The target is the tricarboxylate transport transcriptional regulator TctD from Marinobacter antarcticus, possibly one domain of it.

Target sequence: MPYDTFLFRSAARPGNVVLDCASRSADVGGVAIDATPREINLLEVLLRRAGHVVAKPALENTLYAMDAEVTPNALEAAVSRLRKRLTAAGADVQVRTVHGVGYALFAPSVSGE

Starting binder, a 73-residue minibinder: SPAEEEEYGDNEVPPSERVRLFMHDFQRFYEALGRDRQEARLALEAMMEYFKAMSPKQRKELVRKVRAFLARQ

Computed backbone of the complex, before any changes:
């Protein structure tokens, strides 16, 4: 699938993060990451809108809509865990927090031009 | 500004980017409307959250940018 490659700078860069929707597995640069089903679901939502924020209510609806016992910090915890896995695996994209808005999968920031 | 963004870590988008990111999703919404209902809804939801997070100064800048975008259509 084509990715949205709009970055804050004009560089276009496909990520080294791959999600296999059939097997529900992810790898970074060909190396599988040990992600839970919830973390895989989060990654999928962010990848489908790579380069654009997914608002917190939309993420909660997608990931937790039918869960009667969702804790107040469930999404924040899942983001924190996914972020750690991507960093440890050497991903060239990262989950960014857009404070007061939601989360996005963006390329790393570069020095201003 | 660096001073206003000292509280934001490496994984956070600076508040100074809110207007740009709103316009990024506004263009996505404009393109998706009438074609991809789910994408239009996600883009609009992002725009609403960006707007809620904006300062009054940012909202004034936003009005100018939306007006310019519409003039190009």
């Amino acid at each position: 699938m084509p990715y949205d490659t709009f970055l804050f700078r004009s560089a276009a860069r496909p990520g080294n993060v791959v999600l296999d929707c059939a097997s529900r597995s992810a790898d970074v640069g060909g190396v599988a990451i040990d992600a839970t089903p919830r973390e895989i679901n989060l990654l999928e939502v962010l990848l489908r809108r790579a380069g654009h924020v997914v608002a917190k209510p939309a993420l909660e609806n997608t990931l937790y809509a039918m869960d009667a016992e969702v804790t107040p910090n469930a999404l924040e915890a899942a983001v924190s865990r996914l972020r750690k896995r991507l960093t440890a695996a050497g991903a060239d994209v990262q989950v960014r927090t857009v404070h007061g808005v939601g989360y996005a999968l963006f390329a790393p920031s570069v020095s201003g031009e | 500004s660096p001073a206003e963004e000292e509280e934001y870590g490496d994984n956070e988008v600076p508040p100074s980017e809110r207007v740009r990111l709103f316009m990024h999703d506004f263009q996505r919404f404009y393109e998706a409307l009438g074609r991809d209902r789910q994408e239009a809804r996600l883009a609009l939801e992002a725009m609403m959250e960006y707007f809620k997070a904006m300062s009054p100064k940012q909202r004034k800048e936003l009005v100018r940018k939306v007006r310019a975008f519409l003039a190009r259509q």

Every structure and every binding outcome below is computed; none has been measured in the laboratory.

Problem. Trial 1 starts from the starting design, which is the first incumbent, meaning the best design so far. It combines asparagine 11 to glutamine with arginine 28 to tyrosine. In the binder's N-terminal loop, Asn11 packs on the target's Arg83 and shares a backbone-to-backbone hydrogen bond with its Thr97. On helix 2, Arg28 hydrogen-bonds to and packs on the target's His52, close to the like-charged Arg49. How does the pair compare with the incumbent?

Solution. The variant is predicted to bind far more weakly, so the starting design remains the incumbent. No reliable pose comes out, so the new contacts are unknown. Tyrosine's aromatic bulk may fit poorly beside His52, but the two mutations cannot be separated.

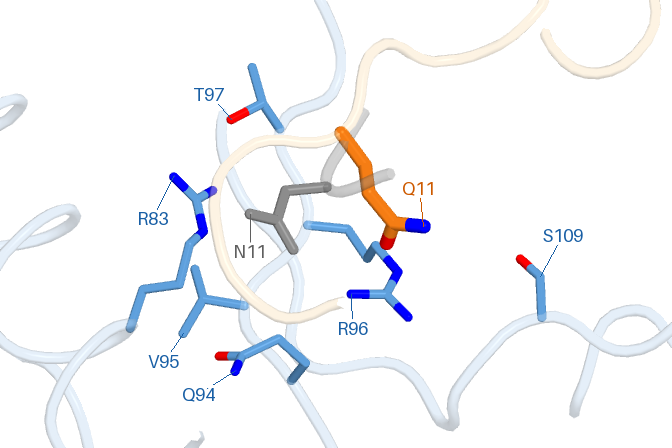
Asparagine 11 to glutamine, old side chain gray and new one orange, laid onto the earlier pose near the target's Arg83, Arg96 and Thr97 in blue. Dashes in these pictures mark polar contacts in a single prediction; the text counts only contacts that most of the models share.

Problem. Trial 2 makes asparagine 11 to glycine and tyrosine 50 to leucine. Asn11 has the contacts just described; Tyr50, on helix 3, packs on the target's Val53, Val98 and Val101. What happens when one side chain disappears and the other loses its ring and hydroxyl?

Solution. This design ranks higher and becomes the incumbent, carrying Gly11 and Leu50 forward. Gly11 keeps its backbone hydrogen bonding with Thr97 but no longer packs on Arg83. Leu50 packs on Val101, while the binder's Ala46 now packs on Val53. A wholly nonpolar side chain may suit these valines better than tyrosine, though the glycine could equally be responsible.

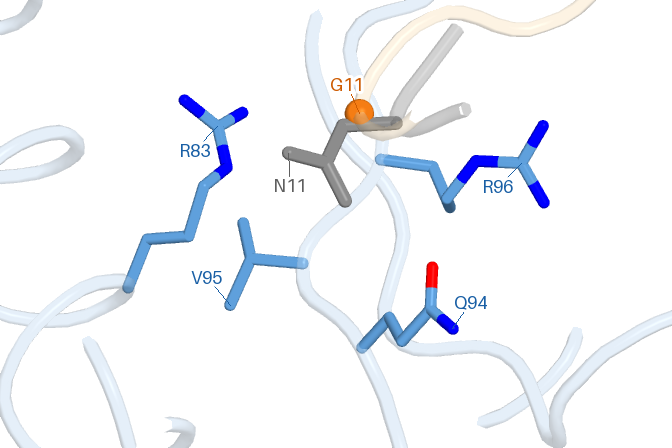
Asparagine 11 to glycine, with the target's Arg83, Val95 and Arg96.

Problem. Trial 3 changes glycine 11 to leucine and aspartate 25 to lysine. Gly11 holds Thr97 through its backbone. Asp25, on helix 2, forms a salt bridge with the target's Arg49 and both hydrogen-bonds to and packs on His52. What does reversing that charge, alongside a larger residue 11, do?

Solution. The pair is predicted to destabilize the complex badly, and the incumbent stands. The model settles on no trustworthy arrangement. Lysine would put a positive charge where a negative one faced Arg49, so repulsion is a likely contributor, although leucine 11 may also matter.

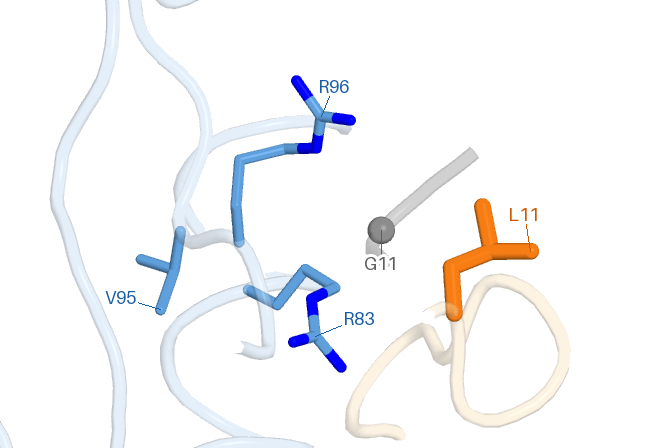
Glycine 11 to leucine, laid onto the earlier pose, with the target's Arg83, Val95 and Arg96.

Problem. Trial 4 joins arginine 28 to glycine with glutamate 49 to alanine. Arg28 reaches His52 and lies near Arg49; Glu49, on helix 3, packs on the target's Val101. Does the complex need these two long, charged side chains?

Solution. Predicted binding is about level with the incumbent's, so neither mutation is carried forward. Gly28 makes no lasting contact with the target, Ala49 still packs on Val101, and the whole pose shifts somewhat. Losing Arg28's hydrogen bond may be offset by removing its like charge from beside Arg49.

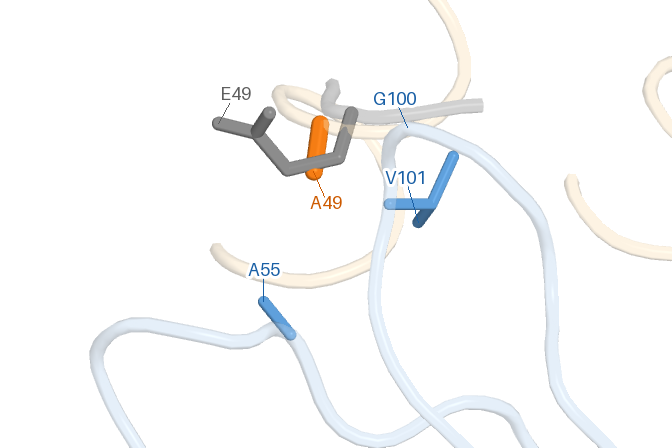
Glutamate 49 to alanine, with the target's Ala55, Gly100 and Val101.

Problem. Trial 5 makes aspartate 25 to asparagine and leucine 62 to threonine. Asp25 has its salt bridge to Arg49 and its contacts with His52. Leu62, on helix 4, has no steady contact with the target. Is the loss of one charge tolerated here?

Solution. Together the mutations are predicted to impair binding severely, and the incumbent is unchanged. The predicted complex is too uncertain to read contacts from. Asparagine cannot form the salt bridge with Arg49, which may contribute, but the threonine at 62 could be just as much to blame.

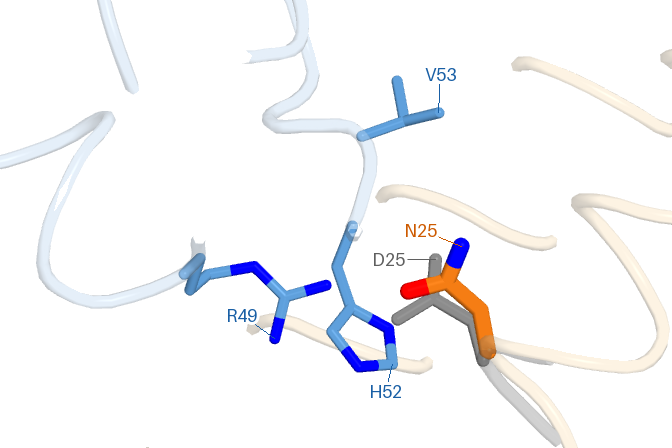
Aspartate 25 to asparagine, laid onto the earlier pose, with the target's Arg49, His52 and Val53.

Problem. Trial 6 tests aspartate 25 to glutamate with glutamate 49 to arginine. The first keeps the negative charge that pairs with Arg49 on a longer side chain; the second reverses the charge of a residue that packs on Val101. Where does this leave the design?

Solution. It ranks about even with the incumbent, which is retained. Glu25 keeps its hydrogen bond and packing at His52 and adds a side-chain hydrogen bond to the backbone of the target's Val53, but the salt bridge is gone. Arg49 of the binder packs on the target's Pro57 and Val101, while Arg28 loses its hydrogen bond to His52. The gains and losses plausibly cancel.

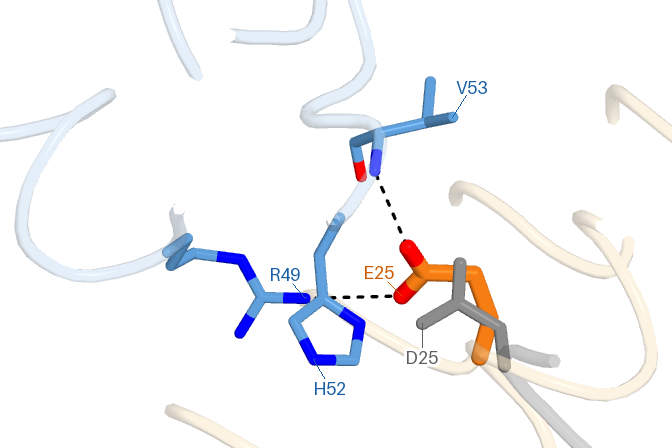
Aspartate 25 to glutamate, with the target's Arg49, His52 and Val53.

Problem. Trial 7 pairs glycine 11 to threonine with arginine 28 to valine. Gly11 offers only backbone hydrogen bonds to Thr97, whereas Arg28 uses its side chain on His52. Which way does the prediction move?

Solution. Hardly at all: predicted binding matches the incumbent's, and the incumbent stays. Thr11 packs on Arg83 and keeps the backbone-to-backbone bond with Thr97. Val28 only grazes Arg49 and His52. Because the bond at Thr97 is made by the backbone, a modest side chain at 11 may simply leave it undisturbed.

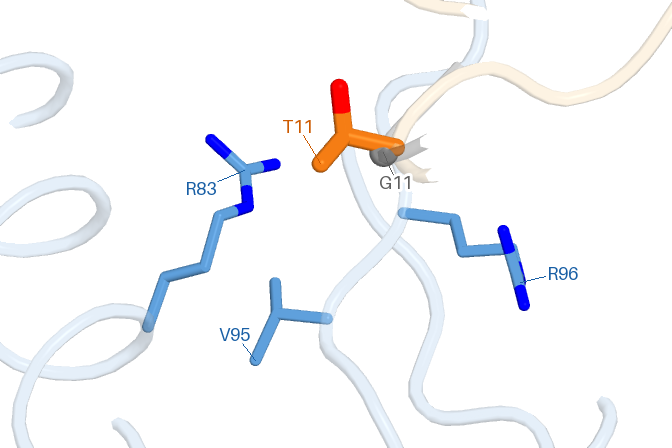
Glycine 11 to threonine, with the target's Arg83, Val95 and Arg96.

Problem. Trial 8 makes arginine 28 to histidine and leucine 50 to isoleucine. Arg28 contacts His52, and Leu50 packs on Val101. The second mutation only moves a branch within a nonpolar side chain. What is the combined effect?

Solution. The variant ranks far lower, leaving the incumbent in place. His28 still packs on His52 and Ile50 on Val101, but the pose shifts and the binder's Val13 no longer packs on the target's Arg96. These contacts do not fully explain so large a fall, and neither mutation can be singled out.

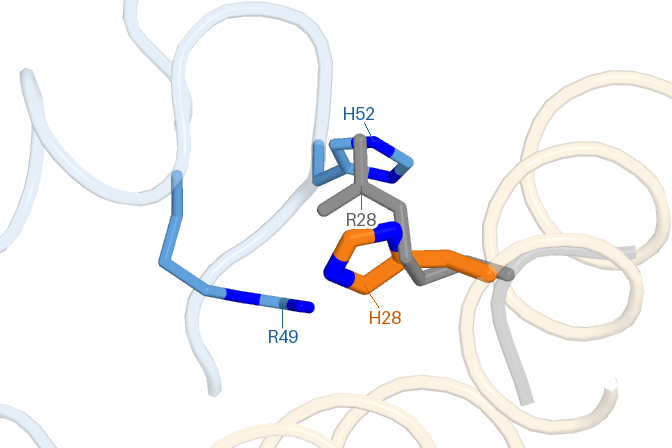
Arginine 28 to histidine, with the target's Arg49 and His52.

Problem. Trial 9 applies four mutations: glycine 11 to aspartate, valine 13 to alanine, alanine 46 to valine and leucine 50 to phenylalanine. In the loop, Gly11 and Val13 both bond to Thr97 through their backbones, and Val13 also packs on Arg96, Val98 and Phe106 of the target. On helix 3, Ala46 packs on Val53 and Leu50 on Val101. Does this redistribution of bulk help?

Solution. Predicted binding is much weaker, and none of the four is kept. The pose is too doubtful to describe. Alanine at 13 offers less nonpolar surface to Val98 and Phe106, one possible cause among several.

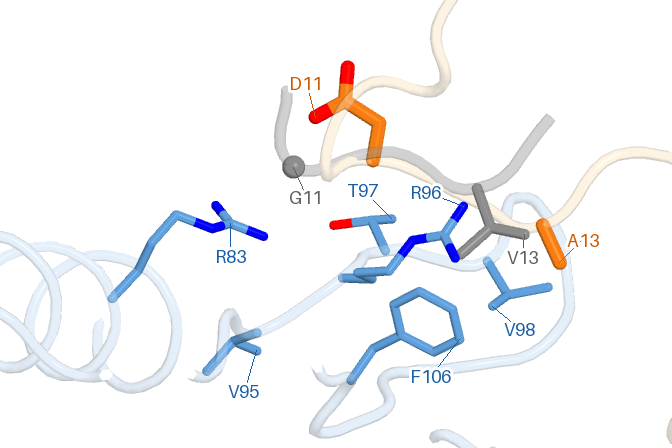
Valine 13 to alanine and glycine 11 to aspartate, with the target's Arg83, Arg96, Thr97, Val98 and Phe106.

Problem. Trial 10 combines arginine 20 to tyrosine with leucine 42 to aspartate. Arg20, on helix 2, just brushes the target's Ser111. Leu42, on helix 3, packs on Arg49. Could an acid near that arginine serve better than leucine?

Solution. The pair is predicted to bind far more weakly, so the incumbent holds. No dependable pose shows whether Asp42 meets Arg49. Its small, charged side chain may be a poor replacement for leucine's nonpolar surface, but the change at 20 clouds the matter.

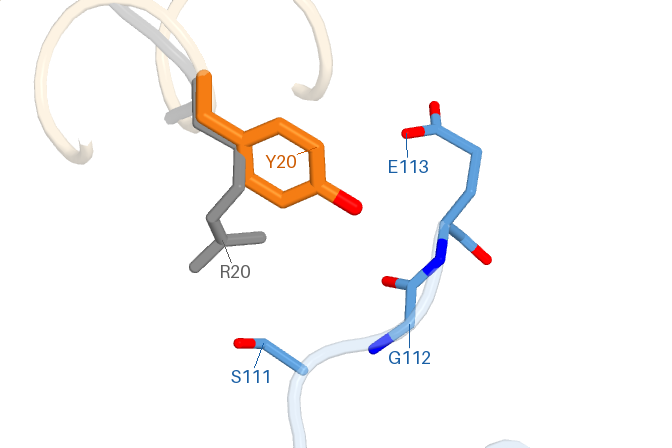
Arginine 20 to tyrosine, laid onto the earlier pose, with the target's Ser111, Gly112 and Glu113.

Problem. Trial 11 makes glutamate 17 to lysine and glutamate 49 to tryptophan. Glu17, on helix 2, has no steady target contact; Glu49 packs on Val101. What does a large aromatic residue do at 49?

Solution. With lysine 17 beside it, the design is predicted to be strongly destabilized in complex with the target, and the incumbent remains. Its contacts cannot be read with confidence. Tryptophan may be too bulky for this spot, though the charge reversal at 17 is not excluded.

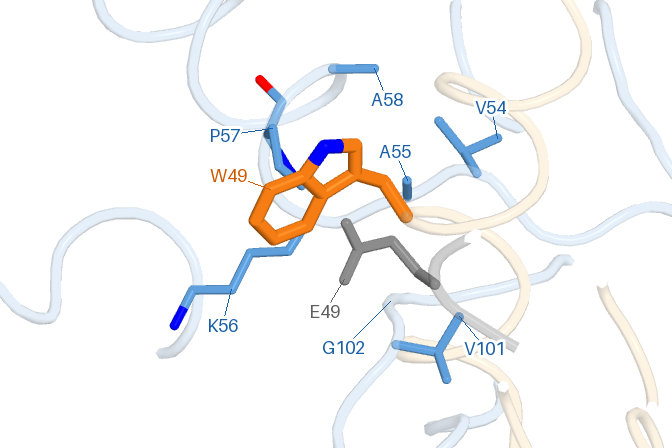
Glutamate 49 to tryptophan, laid onto the earlier pose, with the target's Ala55, Pro57, Ala58 and Val101.

Problem. Trial 12 brings glycine 11 to glutamate, valine 13 to serine, histidine 24 to phenylalanine and glutamate 45 to valine. Gly11 and Val13 have the loop contacts already described. His24, on helix 2, hydrogen-bonds to the backbone of the target's Gly51 and to His52, on which it also packs. Glu45, on helix 3, packs on Ala55. How does the set rank?

Solution. Far lower than the incumbent, which is kept. The binding arrangement is unresolved. Serine is smaller and more polar than valine, so it may suit Val98 and Phe106 poorly; the other three mutations leave that unproven.

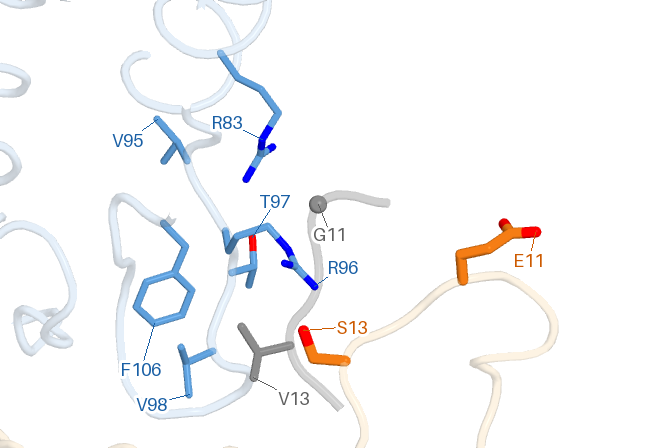
Valine 13 to serine and glycine 11 to glutamate, laid onto the earlier pose, with the target's Arg83, Arg96, Val98 and Phe106.

Problem. Trial 13 makes glutamine 27 to arginine and alanine 43 to asparagine. Gln27, on helix 2, has no steady contact with the target, and Ala43, on helix 3, lightly touches Arg49. Is a new polar group near Arg49 useful?

Solution. The double mutant is predicted to impair binding greatly, and the incumbent survives. Asn43 does hydrogen-bond to Arg49, but Asp25 loses its salt bridge there and its packing on His52. Arg27 still finds no steady partner. Asn43 may be competing with Asp25 for the same arginine.

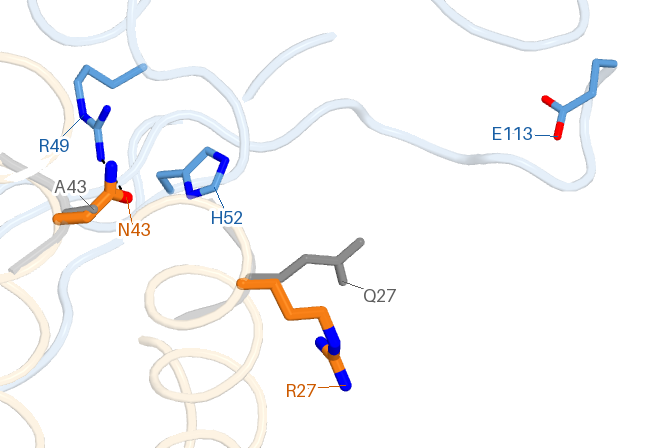
Alanine 43 to asparagine and glutamine 27 to arginine, with the target's Arg49, His52 and Glu113.

Problem. Trial 14 pairs tyrosine 30 to methionine with alanine 53 to valine. Tyr30, on helix 2, makes no steady target contact. Ala53, on helix 3, touches the target's His99 and Val101 only lightly. Does either end of this pair matter?

Solution. The design is predicted to bind more tightly and becomes the incumbent, now with Met30 and Val53 as well as Gly11 and Leu50. Met30 still has no steady target contact, whereas Val53 packs on Gly100 and Val101. Valine's larger nonpolar surface is the likelier source of the gain, but methionine's part is untested.

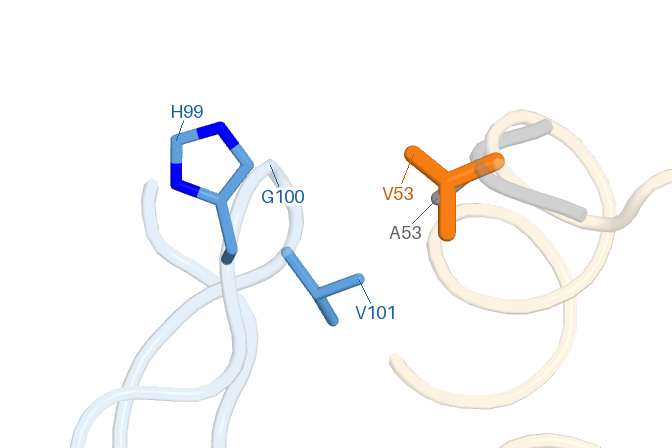
Alanine 53 to valine, with the target's His99, Gly100 and Val101.

Problem. Trial 15 alters four positions: arginine 28 to threonine, alanine 43 to tyrosine, glutamate 45 to valine and valine 53 to asparagine. Arg28 contacts His52, Ala43 brushes Arg49, Glu45 lightly touches Ala55 and Ala58, and Val53 packs on Gly100 and Val101. What is the net result?

Solution. The set is predicted to bind far more weakly, so the incumbent is unchanged. The binder adopts a different pose. Tyr43 contacts His52 and Val53 of the target, and Val45 packs on Val101, but Thr28 barely meets His52 and Asn53 has no steady contact. Polar asparagine may be unsuited to Val53's nonpolar site, though no mutation is isolated.

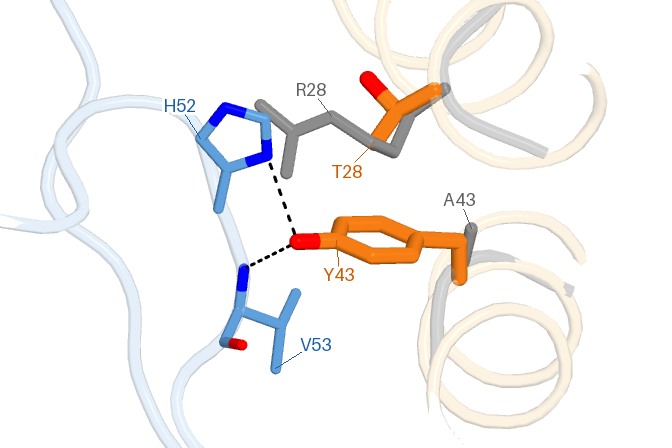
Alanine 43 to tyrosine and arginine 28 to threonine, with the old binder laid onto the new pose, near the target's His52 and Val53.

Problem. Trial 16 makes aspartate 25 to asparagine and leucine 50 to valine. Asp25 bridges to Arg49 and contacts His52; Leu50 packs on the target's Val53 and Val101. Is a shorter nonpolar residue enough at 50?

Solution. Not in this combination: the complex is predicted to be much less stable, and the incumbent stays. No pose is firm enough to interpret. Valine may reach less of the nonpolar surface than leucine, but asparagine 25 changes too.

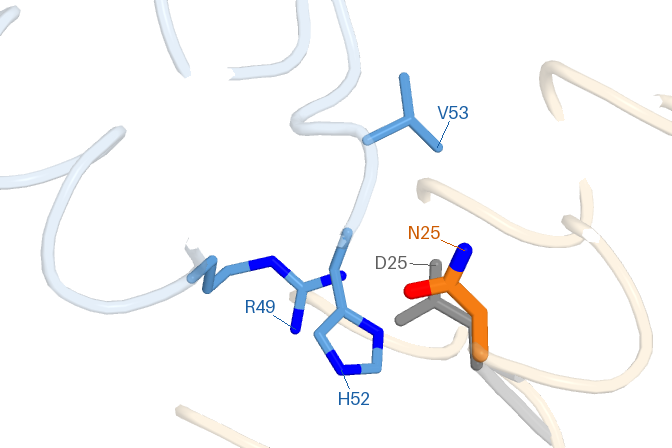
Aspartate 25 to asparagine, laid onto the earlier pose, with the target's Arg49, His52 and Val53.

Problem. Trial 17 joins glycine 11 to glutamate with leucine 42 to tyrosine. Gly11 bonds to Thr97 through its backbone, and Leu42 packs on Arg49. Can both positions accept larger side chains?

Solution. Apparently so, but without profit: predicted binding is about equal, and the incumbent is kept. Glu11 retains the backbone-to-backbone bond. Tyr42 packs on the target's Val45, Arg49, Val54 and Ala58, and the binder's Glu45 packs on Ala55. Tyrosine's broad aromatic surface may explain the wider contact, but the contacts do not show why it brings no gain.

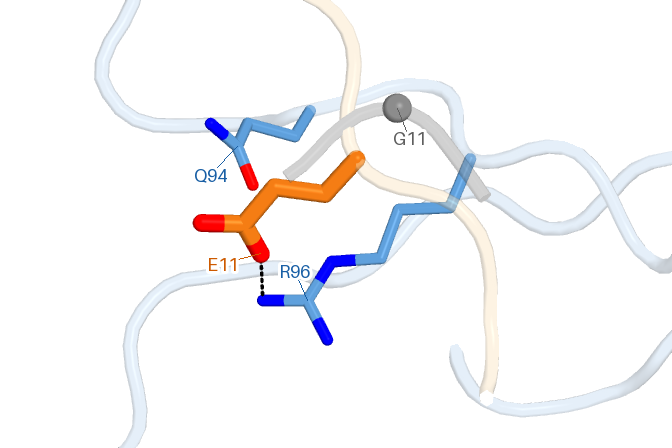
Glycine 11 to glutamate, with the target's Gln94 and Arg96.

Problem. Trial 18 combines aspartate 25 to asparagine, leucine 33 to isoleucine, alanine 43 to asparagine and glutamate 49 to alanine. Asp25 holds Arg49 and His52; Leu33, in a loop, has no steady target contact; Ala43 brushes Arg49; Glu49 packs on Ala55 and Val101. What follows when two acids are removed at once?

Solution. The variant ranks higher and replaces the incumbent, with all four mutations carried forward. Asn25 packs on His52 and Val53 and its side chain hydrogen-bonds to Val53's backbone. Ala49 keeps Val101, Asn43 only brushes His52, and Ile33 stays out of contact. Elsewhere, Leu21 gains packing on Val53 and Phe106, and Arg28 bonds to Arg48's backbone, while His24 and Arg28 lose hydrogen bonds to His52. The added nonpolar contact may outweigh the lost salt bridge, but no single mutation earns the credit.

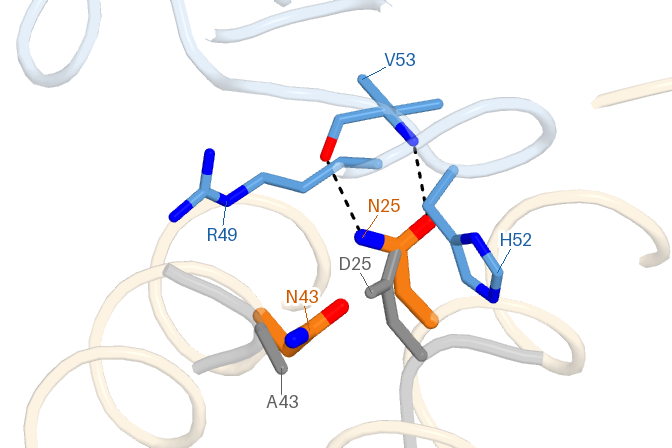
Aspartate 25 to asparagine and alanine 43 to asparagine, with the target's Arg49, His52 and Val53.

The design from trial 18 is the overall best, and is predicted to bind far more tightly than the starting design.

Final binder: SPAEEEEYGDGEVPPSERVRLFMHNFQRFMEAIGRDRQEARLNLEAMMALFKVMSPKQRKELVRKVRAFLARQ

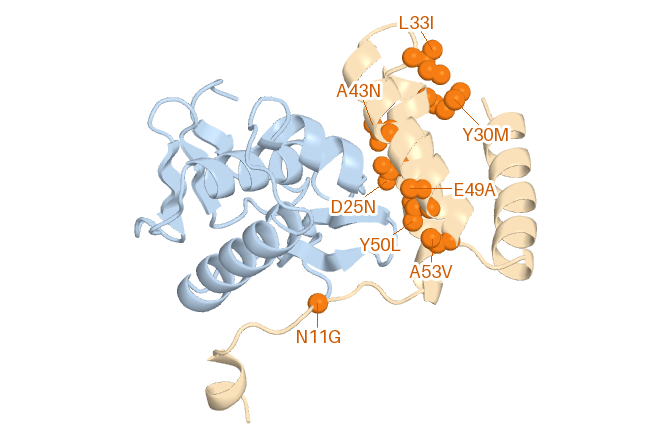
The whole final complex, target pale blue and binder pale orange, with side chains that differ from the start shown as orange spheres.

What does this target want from a binder? The predictions favor a loop whose backbone bonds to Thr97. Position 11 can then be glycine, threonine or glutamate, while Val13 supplies nonpolar packing on Val98 and Phe106; alanine and serine at 13 appear only in failing combinations.

On helix 3, they favor nonpolar side chains facing the target's valines: leucine at 50, valine at 53 and a small alanine at 49. Isoleucine, valine and phenylalanine at 50 all accompany large predicted losses, but never alone. Tryptophan at 49 is also best avoided, with the same caution. At 42, leucine or tyrosine can pack on Arg49, whereas aspartate appears only in a poor pair.

Around Arg49 and His52, context matters. Glu39 keeps a salt bridge to Arg49 in the final design. Asparagine at 25 fails in two combinations and succeeds in a third, so the salt bridge from 25 is not indispensable; lysine there is a poor bet. Asparagine at 43 likewise depends on its companions. Arginine 28 can become glycine or valine without predicted loss, so its contacts seem helpful at most.